The target, an ArsR-family DNA-binding transcriptional regulator: MKNSDDFLDGDIAGAAALMTMLASEARLQILCRLLDGERSVGDLAQACAVSQSTMSQQLKKLKEAGLVDSRRAGQTIYYSVKGHEAAAVLETLHKLYCAREE

The starting antibody Fv: VH: EVQLLESGGGLVQPGGSLRLSCAASGFLFEFHDMAWVRQAPGKGLEWVSLLKNDENKQYYADSVKGRFTISRDNSKNTLFLQMNRLRVEDTAVYFCVRPSFFMPGALSLWGRGTLVTVSS VL: DIQMTQSPSTLSASVGDRVTMTCRASQTVKNYLAWYQQKPGKAPKLLIYQASNLESGIPSRFSGSGSGTEFTLTISSLQPDDVATYYCQQDYKGLTFGLGTKVEIK

Co-folded model of the target and the binder:
């Protein structure tokens, strides 16, 4: 696993920044729910049992890191996952920590 | 818009074959498990098959095992159900379903369904 | 297999009534239970997951409670739009549905 697809020569700073953003229980929960589709700030706050102010702060961090986008529909702001990188890591974490045989 | 749209249902004789398709849009299809659930006319819901997005794991209800094959094409955002050796008791509306990523036992997104009728 | 028994099979009530229906599992499913609404000619829609959590976009008049083997879905004030069949579903071992409770307006 060396040299032909050398990870160390890629965007390791971007990879480290992604892992830093994912190193939060709150942000993992937010991103996992957003993989099902866009959600309003109010819906996310209710689902995660936190204030809208707390949820807005977390979503702002994710947006500044380029992991989510927002759109306005009337008086409501909706967030959605941006890009595929977070989803790929979350899939791996889900397989490792949440595997259930059916 | 997040959607699942089934097609390929119809009338087929016992012993026949049919392939259902489910077009997905509005979400990152390749990262989700996908499933089929059916409902016989006037009856309740019955799980049919599950395709995990990892390791090509396929699961089937005993009533269809060996006759049905679930598969996907991520490049086309499409789920399939190949149904062989169909029986009258396979007559149902077949729903394409996406389990929730964060709560996989919860079936968060459903298609409109496609009717399969197996009759002589 | 874990059997899911819903009661009553049919429930008639007036607009504005509090409506309660139950779902019993043949063995514990912990809180791995979901509720679905299905209107005639339509696909089921997820209402409640993990026994008591309201799905996004579902009106707050719907609520779920219970754990282990006994679960309840409540509609606090029945509306005409709530005429439907309601299914419970467990995913603790395998995935099985109840036979449904049909809710009608008197």
């Amino acid at each position: 696993m060396k040299n032909s697809d050398d990870f160390l020569d890629g965007d390791i700073a971007g990879a480290a920044a992604l892992m830093t953003m994912l190193a939060s229980e709150a942000r993992l929960q937010i991103l996992c729910r957003l993989l099902d589709g866009e959600r309003s700030v109010g819906d996310l706050a209710q689902a995660c049992a936190v204030s809208q102010s707390t949820m807005s702060q977390q979503l702002k961090k994710l947006k500044e890191a380029g992991l989510v986008d927002s759109r306005r529909a009337g008086q409501t702001i909706y967030y959605s996952v941006k890009g595929h990188e977070a989803a790929a890591v979350l899939e791996t974490l889900h397989k490792l920590y949440c595997a259930r045989e059916e | 818009e997040v959607q699942l749209l089934e097609s390929g249902g119809g009338l087929v004789q016992p012993g026949g074959s049919l392939r259902l398709s489910c077009a997905a849009s509005g979400f990152l299809f390749e990262f989700h498990d996908m499933a089929w659930v059916r409902q016989a006319p006037g009856k309740g819901l019955e799980w049919v098959s599950l395709l995990k997005n990892d390791e090509n794991k396929q699961y089937y209800a005993d009533s269809v095992k060996g006759r049905f094959t679930i598969s996907r094409d991520n490049s086309k955002n499409t789920l399939f159900l190949q149904m062989n050796r169909l029986r009258v008791e396979d007559t149902a509306v077949y729903f394409c379903v996406r389990p929730s990523f964060f709560m996989p036992g919860a079936l968060s997104l459903w298609g409109r369904g496609t009717l399969v009728t197996v009759s002589s | 297999d874990i059997q899911m028994t819903q009661s009553p099979s049919t429930l008639s009530a007036s607009v504005g009534d509090r409506v309660t229906m139950t779902c019993r599992a043949s063995q514990t499913v912990k809180n791995y239970l979901a509720w679905y609404q299905q209107k005639p000619g339509k696909a089921p829609k997820l209402l409640i997951y993990q026994a008591s959590n309201l799905e996004s976009g579902i009106p707050s008049r719907f609520s779920g409670s219970g754990s282990g083997t006994e679960f309840t879905l409540t509609i606090s004030s029945l509306q005409p739009d709530d005429v439907a069949t309601y299914y419970c579903q467990q995913d603790y071992k395998g995935l099985t549905f109840g036979l449904g409770t049909k809710v009608e307006i008197k």

The site centred on two helical stretches of the target, one carrying Cys32, Arg33, Leu35 and Asp36, the other Ala87, Leu90, Glu91, His94 and Lys95. The heavy chain (HC) covered these, while the light chain (LC) reached Arg33, Arg39 and Asp43 on one side and Arg100, near the C-terminus, on the other.

Binder residues are labelled HC or LC and numbered sequentially along each chain; unlabelled residues are the target's. All structures and binding effects were predictions from modelled interfaces, not measurements. Each step edited the incumbent, the best design up to that point.

## Step 1

HC L28Q, HC F102K and LC Y92R together ranked far below the starting design, and the model could not place the variant reliably. HC Leu28 had rested against His84, HC Phe102 against Cys32 and Arg33, and LC Tyr92 had made a backbone hydrogen bond to Arg100. The new lysine and arginine both brought positive charge toward target arginines, so repulsion is a plausible cause.

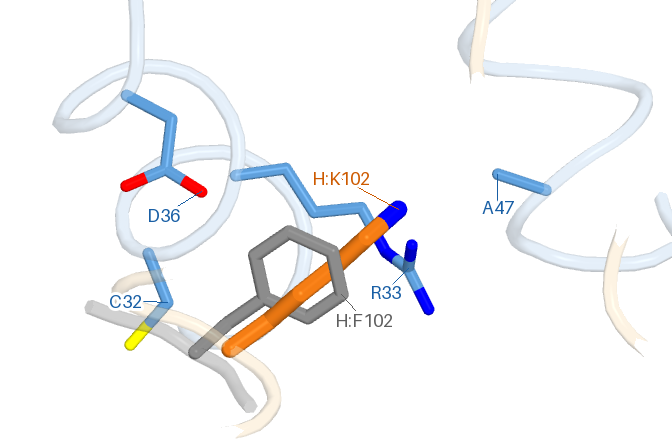
HC F102K near Cys32, Arg33, Asp36 and Ala47, with the variant laid onto the earlier pose (old side chain gray, new one orange, target residues blue). These views use one predicted model apiece and draw its polar contacts as dashes; a bond that most other predictions lack is treated as absent in the text.

## Step 2

HC D54N, HC K57D and LC Y32K came out far behind in the prediction. No dependable pose emerged. The edits removed an acid beside Lys95, reversed the charge of HC Lys57, which had no lasting contact, and replaced the aromatic ring against Arg100 with a cation. The first and last looked electrostatically unfavourable.

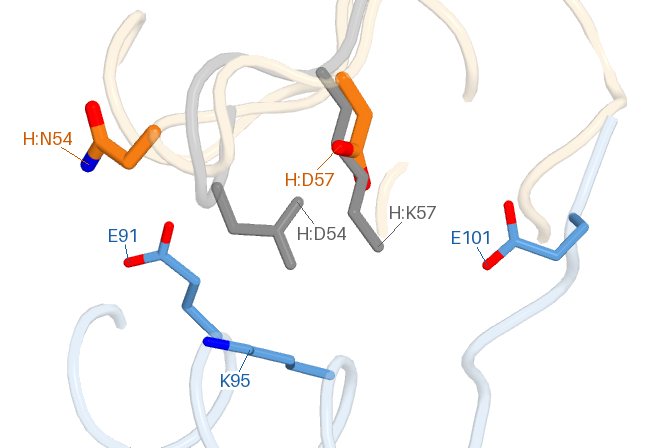
HC D54N and HC K57D with Glu91, Lys95 and Glu101, the variant overlaid on the earlier pose.

## Step 3

HC S100R alone was predicted to be severely damaging, leaving the binding mode unresolved. HC Ser100 had hydrogen-bonded to Asp36. Arginine might seem a natural partner for that carboxylate, but HC Arg98 already formed a salt bridge there, and there was probably no room for another long cation.

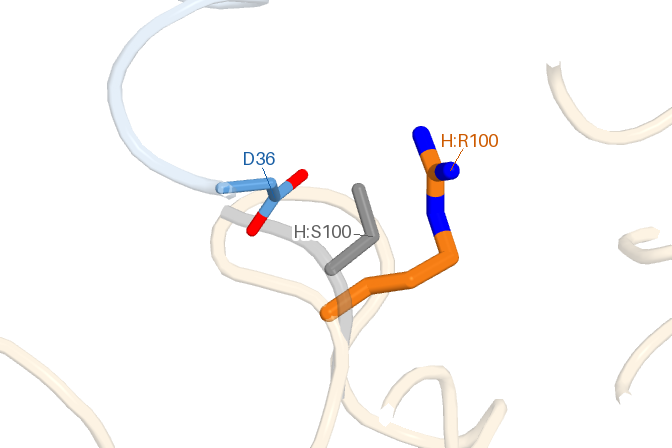
HC S100R beside Asp36.

## Step 4

The combination of HC F31G, HC D54S and HC Y59A ranked much lower, without a trustworthy pose. HC Phe31 had covered His84, Ala87, Ala88 and Glu91, a surface glycine could not fill. That was the most obvious loss, although the acid beside Lys95 also went, as did a tyrosine that only grazed Glu102.

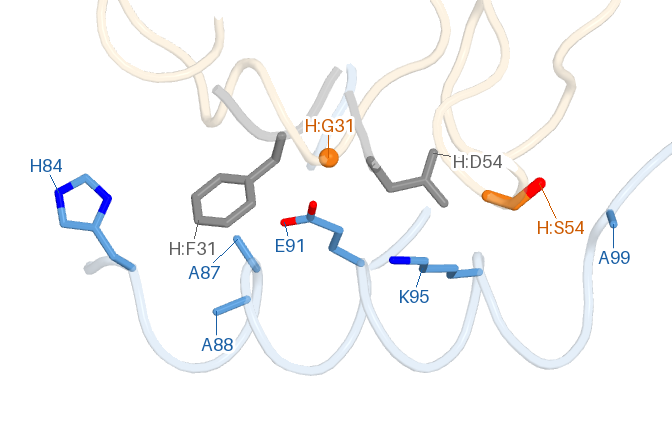
HC F31G and HC D54S with His84, Ala87, Ala88, Glu91, Lys95 and Ala99.

## Step 5

HC F31L, LC S56I and LC Y92L were predicted to diminish binding. HC Leu31 met Leu35 and Glu91 but no longer covered His84 or the alanines. LC Ile56 lay against Arg39, Asp43 and Ala47, giving up the serine's hydrogen bond to Asp43, while LC Leu92 kept the backbone bond to Arg100. The new packing apparently did not repay the losses, and the starting design remained the incumbent.

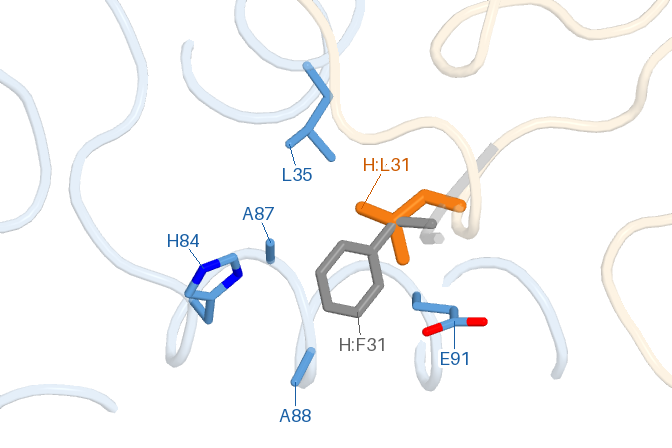
HC F31L among Leu35, His84, Ala87, Ala88 and Glu91.

## Step 6

HC F102G, LC Y32W and LC Y92I came out ahead in the prediction and were carried forward. HC Gly102 gave up the packing on Cys32 and Arg33 and only brushed His94. LC Trp32 kept an aromatic face against Arg100, while LC Ile92 lost the backbone bond to it.

Elsewhere, HC Phe27 packed against Asp36 and HC His32 hydrogen-bonded to it, while HC Phe101 let go of His94 and LC Ser56 of Arg39. Glycine may have let CDR-H3 resettle, and the larger indole may have suited the arginine better, but neither edit was tested alone.

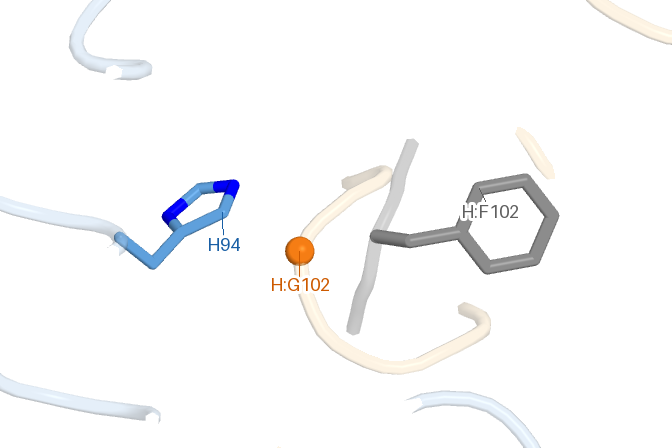
HC F102G near His94, with the old binder laid onto the new pose.

## Step 7

With HC D54Q, LC S56E and LC I92Y, the design fell far behind the new incumbent in the prediction and had no settled pose. LC Glu56 put a carboxylate where serine had hydrogen-bonded to Asp43, a likely repulsion. HC Gln54 removed the charge next to Lys95, and LC Tyr92 merely restored the starting residue.

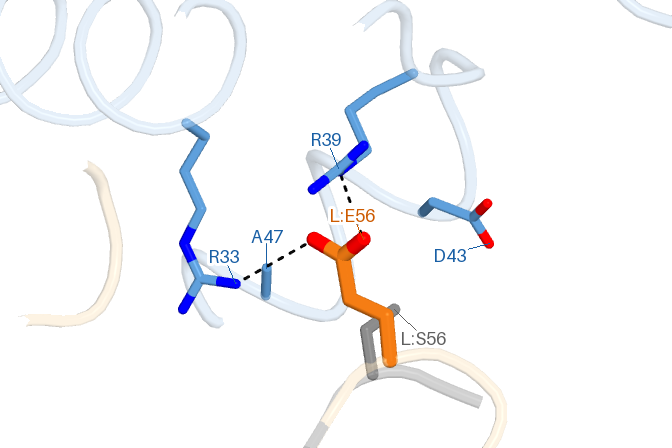
LC S56E with Arg33, Arg39, Asp43 and Ala47.

## Step 8

HC E30S, HC F101W and LC D91N were predicted to diminish binding sharply. The model found no convincing placement. HC Phe101 had sat among Cys32, Leu35, Leu90 and Glu91, a pocket perhaps too tight for tryptophan, and LC Asn91 could not keep the salt bridge to Arg100. HC Glu30 had only skimmed His84, making it a less likely cause.

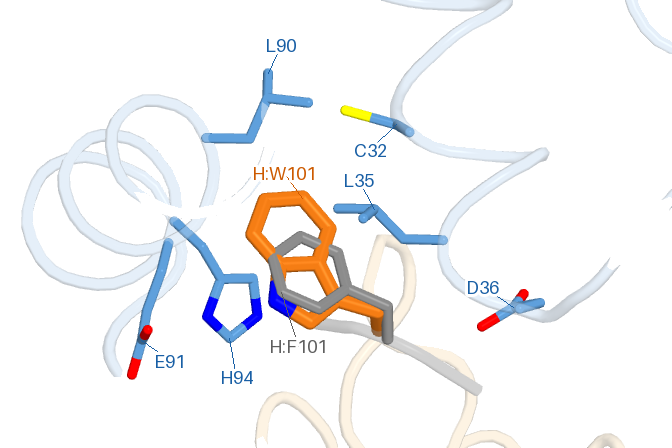
HC F101W amid Cys32, Leu35, Asp36, Leu90, Glu91 and His94.

## Step 9

LC D91I, on its own, ranked far lower and could not be placed with confidence. The aspartate had held Arg100 through a salt bridge and a backbone hydrogen bond. Isoleucine offered the guanidinium only a branched hydrocarbon, which suggests that this arginine needed a counter-charge.

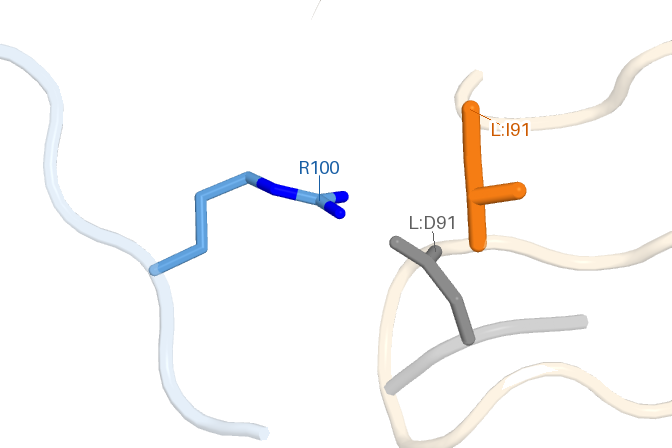
LC D91I beside Arg100.

## Step 10

HC E30G, HC R98K and LC Y49F proved highly damaging in the prediction, and the pose was uncertain. HC Arg98 had gripped both the carboxylate and the backbone of Asp36. Lysine kept the charge but lacked the broad hydrogen-bonding edge of a guanidinium. The other replaced residues had been in only faint contact, with His84 and Arg33, so suspicion fell mainly on the lysine.

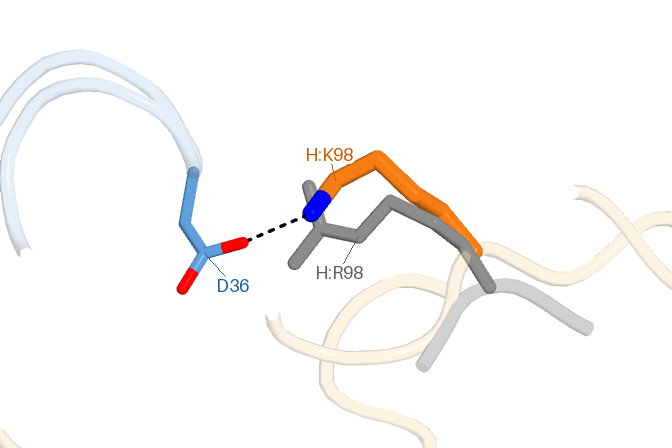
HC R98K beside Asp36.

## Step 11

HC F31V, HC D54Y and LC Y49T ranked well below the incumbent. HC Val31 reached only Glu91, leaving His84, Ala87 and Ala88 behind. HC Tyr54 still lay against Lys95 but carried no charge, and LC Thr49 lost the light touch on Arg33. HC Phe101 regained His94, while HC Phe27 and HC Leu28 lost their packing. As in steps 4 and 5, a smaller side chain at HC 31 accompanied a drop.

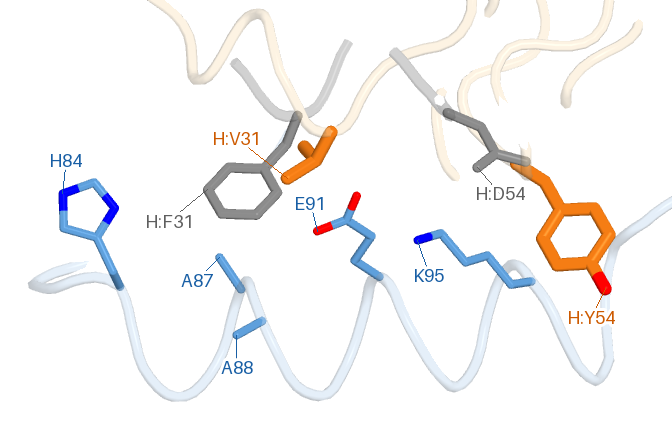
HC F31V and HC D54Y with His84, Ala87, Ala88, Glu91 and Lys95.

## Step 12

The prediction put HC G26L, HC E30D and HC P104Y far behind. HC Leu26 only grazed Gly37, and HC Asp30 made no lasting contact. HC Tyr104 packed on Cys98, HC Phe101 recovered His94, and the HC Gly102 backbone bonded to Cys32 and Asp36. However, HC Phe101 left Leu90, HC His32 stopped packing on Leu35, and HC Phe27 left Asp36. Bulk at HC 26 or HC 104 may have shifted the loops off the hydrophobic centre.

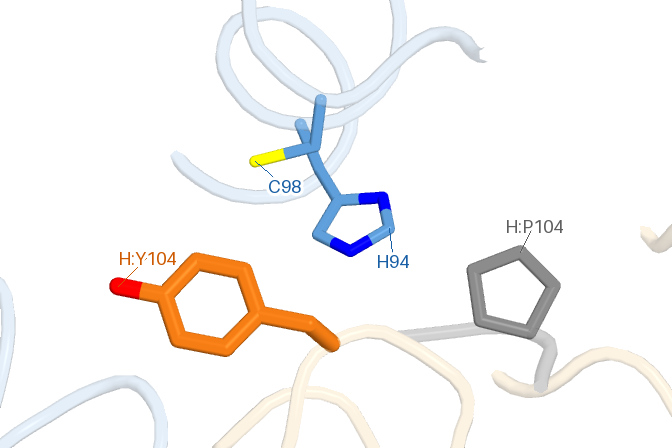
HC P104Y with His94 and Cys98, the old binder overlaid on the new pose.

## Step 13

HC E55G, HC Y59D and HC S108D were predicted to boost binding, and this variant became the incumbent. The direct contacts did not explain why: HC 55 and HC 59 had no stable contact before or after, and HC Asp108 sat near the like-charged Asp36. The effect may have been indirect, since HC Phe101 regained its packing on His94 and the HC Gly102 backbone bonded to Asp36, although HC Phe27 and HC Leu28 lost their packing.

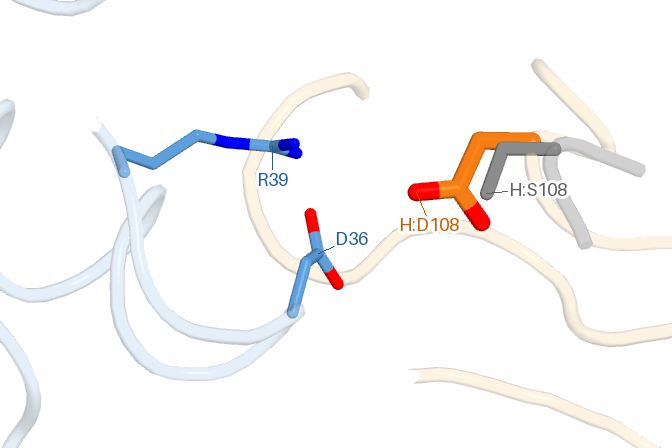
HC S108D near Asp36 and Arg39.

## Step 14

HC G26P, HC L28I and LC D91E ranked lower. LC Glu91 kept the salt bridge to Arg100 but lost the backbone bond. That arginine also picked up a salt bridge from HC Asp33 and packing from HC Leu50, with HC Lys52 unfavourably close. In CDR-H1, HC Pro26 lost touch with Gly37, HC Ile28 brushed only Leu35, and HC His32 stopped packing on Leu35. A distorted CDR-H1 could account for the decline, as could the longer acid.

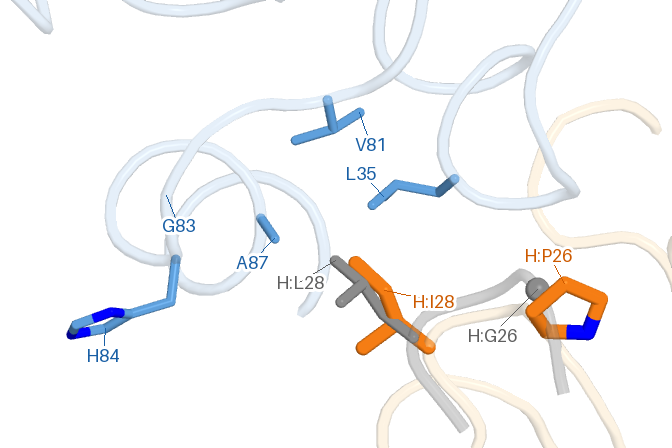
HC L28I and HC G26P with Leu35, Val81, Gly83, His84 and Ala87.

## Step 15

HC K57R, HC R98I and HC S100G together were predicted to be very damaging, with no reliable pose. HC Lys57 had been marginal, just reaching Glu102. The other edits removed both the salt bridge and the serine hydrogen bond to Asp36, probably leaving that carboxylate short of partners.

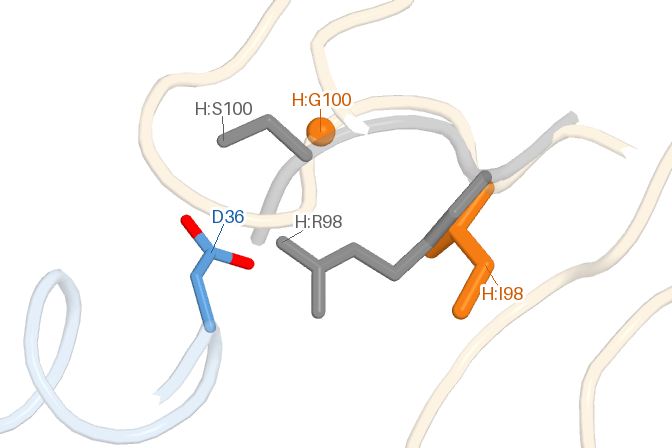
HC R98I and HC S100G beside Asp36, with the variant laid onto the earlier pose.

## Step 16

HC S100R, now tried on the current incumbent, came out far behind in the prediction. As in step 3, the model could not settle on a complex. The intervening edits had apparently made no room for arginine where the small hydroxyl met Asp36.

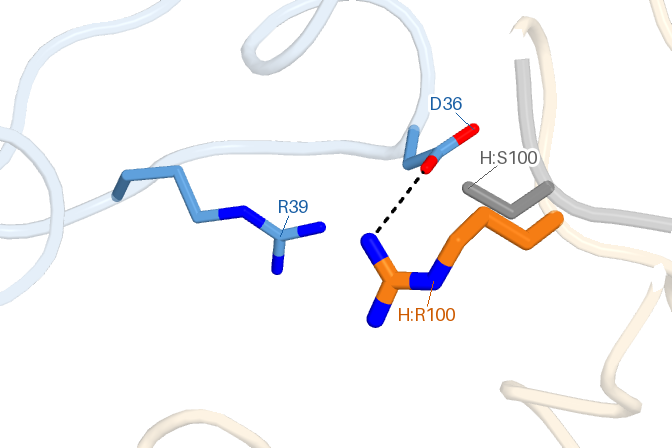
HC S100R with Asp36 and Arg39.

## Step 17

HC E30Y, HC K57H and LC D91Q ranked much lower, and the binding mode was undefined. The replaced HC residues had only skirted His84 and Glu102, whereas LC Asp91 had been paired with Arg100. Glutamine could hydrogen-bond but supplied no charge. Of the replacements tried at LC 91, only glutamate had retained a credible pose.

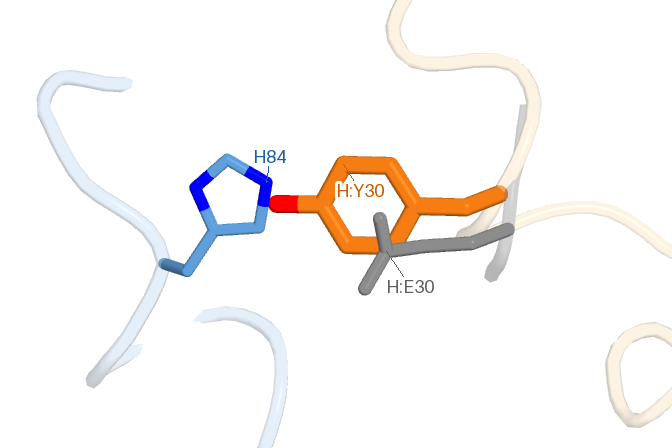
HC E30Y near His84, with the variant overlaid on the earlier pose.

## Step 18

HC P104V alone was predicted to be advantageous and was kept. Proline had been in only slight contact with His94, whereas valine packed against both His94 and Cys98. Arg100 also gained the HC Asp33 salt bridge and HC Leu50 packing, despite HC Lys52 nearby. Those contacts had appeared in step 14 without a net gain, so the valine's own fit probably mattered. It seemed to fill the space without the disturbance seen in the tyrosine variant of step 12.

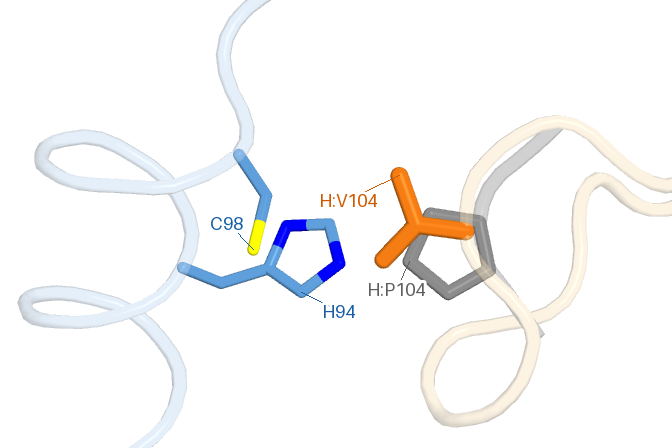
HC P104V with His94 and Cys98.

## The resulting design

The step 18 design was the best overall, ranking far above the start with a confidently modelled interface. It carried HC E55G, HC Y59D, HC F102G, HC P104V, HC S108D, LC Y32W and LC Y92I.

Its sequence: VH: EVQLLESGGGLVQPGGSLRLSCAASGFLFEFHDMAWVRQAPGKGLEWVSLLKNDGNKQDYADSVKGRFTISRDNSKNTLFLQMNRLRVEDTAVYFCVRPSFGMVGALDLWGRGTLVTVSS VL: DIQMTQSPSTLSASVGDRVTMTCRASQTVKNWLAWYQQKPGKAPKLLIYQASNLESGIPSRFSGSGSGTEFTLTISSLQPDDVATYYCQQDIKGLTFGLGTKVEIK

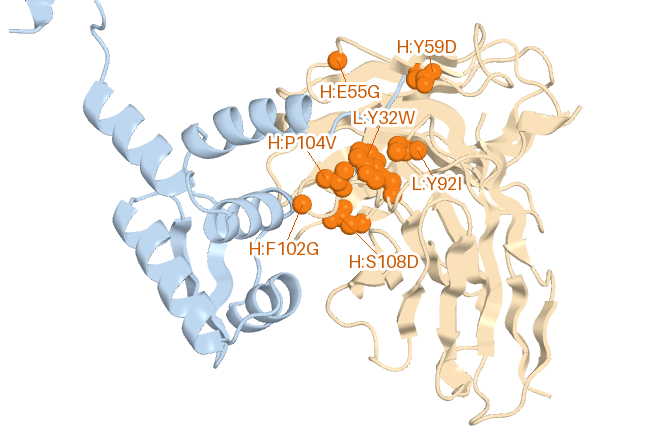
The whole final complex, with the target pale blue, the binder pale orange and the side chains that differ from the start as orange spheres.

## What the target wants

The predictions favoured a polar grip on Asp36, with arginine at HC 98 and serine at HC 100, supported by HC His32 and the backbone of HC Phe101 and HC Gly102. Beside it, they favoured phenylalanine at HC 101 among Cys32, Leu35, Leu90, Glu91 and His94, phenylalanine at HC 31 across His84, Ala87 and Ala88, and a compact hydrophobe at HC 104 against His94 and Cys98.

Arg100 was best served in the models by aspartate at LC 91 and an aromatic face at LC 32, joined by HC Asp33 and HC Leu50. Around the rim, HC Asn53 paired with Glu91, HC Asp54 with Lys95, LC Tyr49 with Arg33, LC Ser56 with Asp43, and LC Lys30 and LC Ile92 with Glu101.

The clearest things to avoid, each tested alone, were arginine at HC 100 and isoleucine in place of the acid at LC 91. Less certainly, because they came in combinations, the predictions also disfavoured shrinking HC 31, enlarging HC 101, replacing HC Arg98, neutralising HC Asp54, and pointing like charges at the target's arginines or Asp43.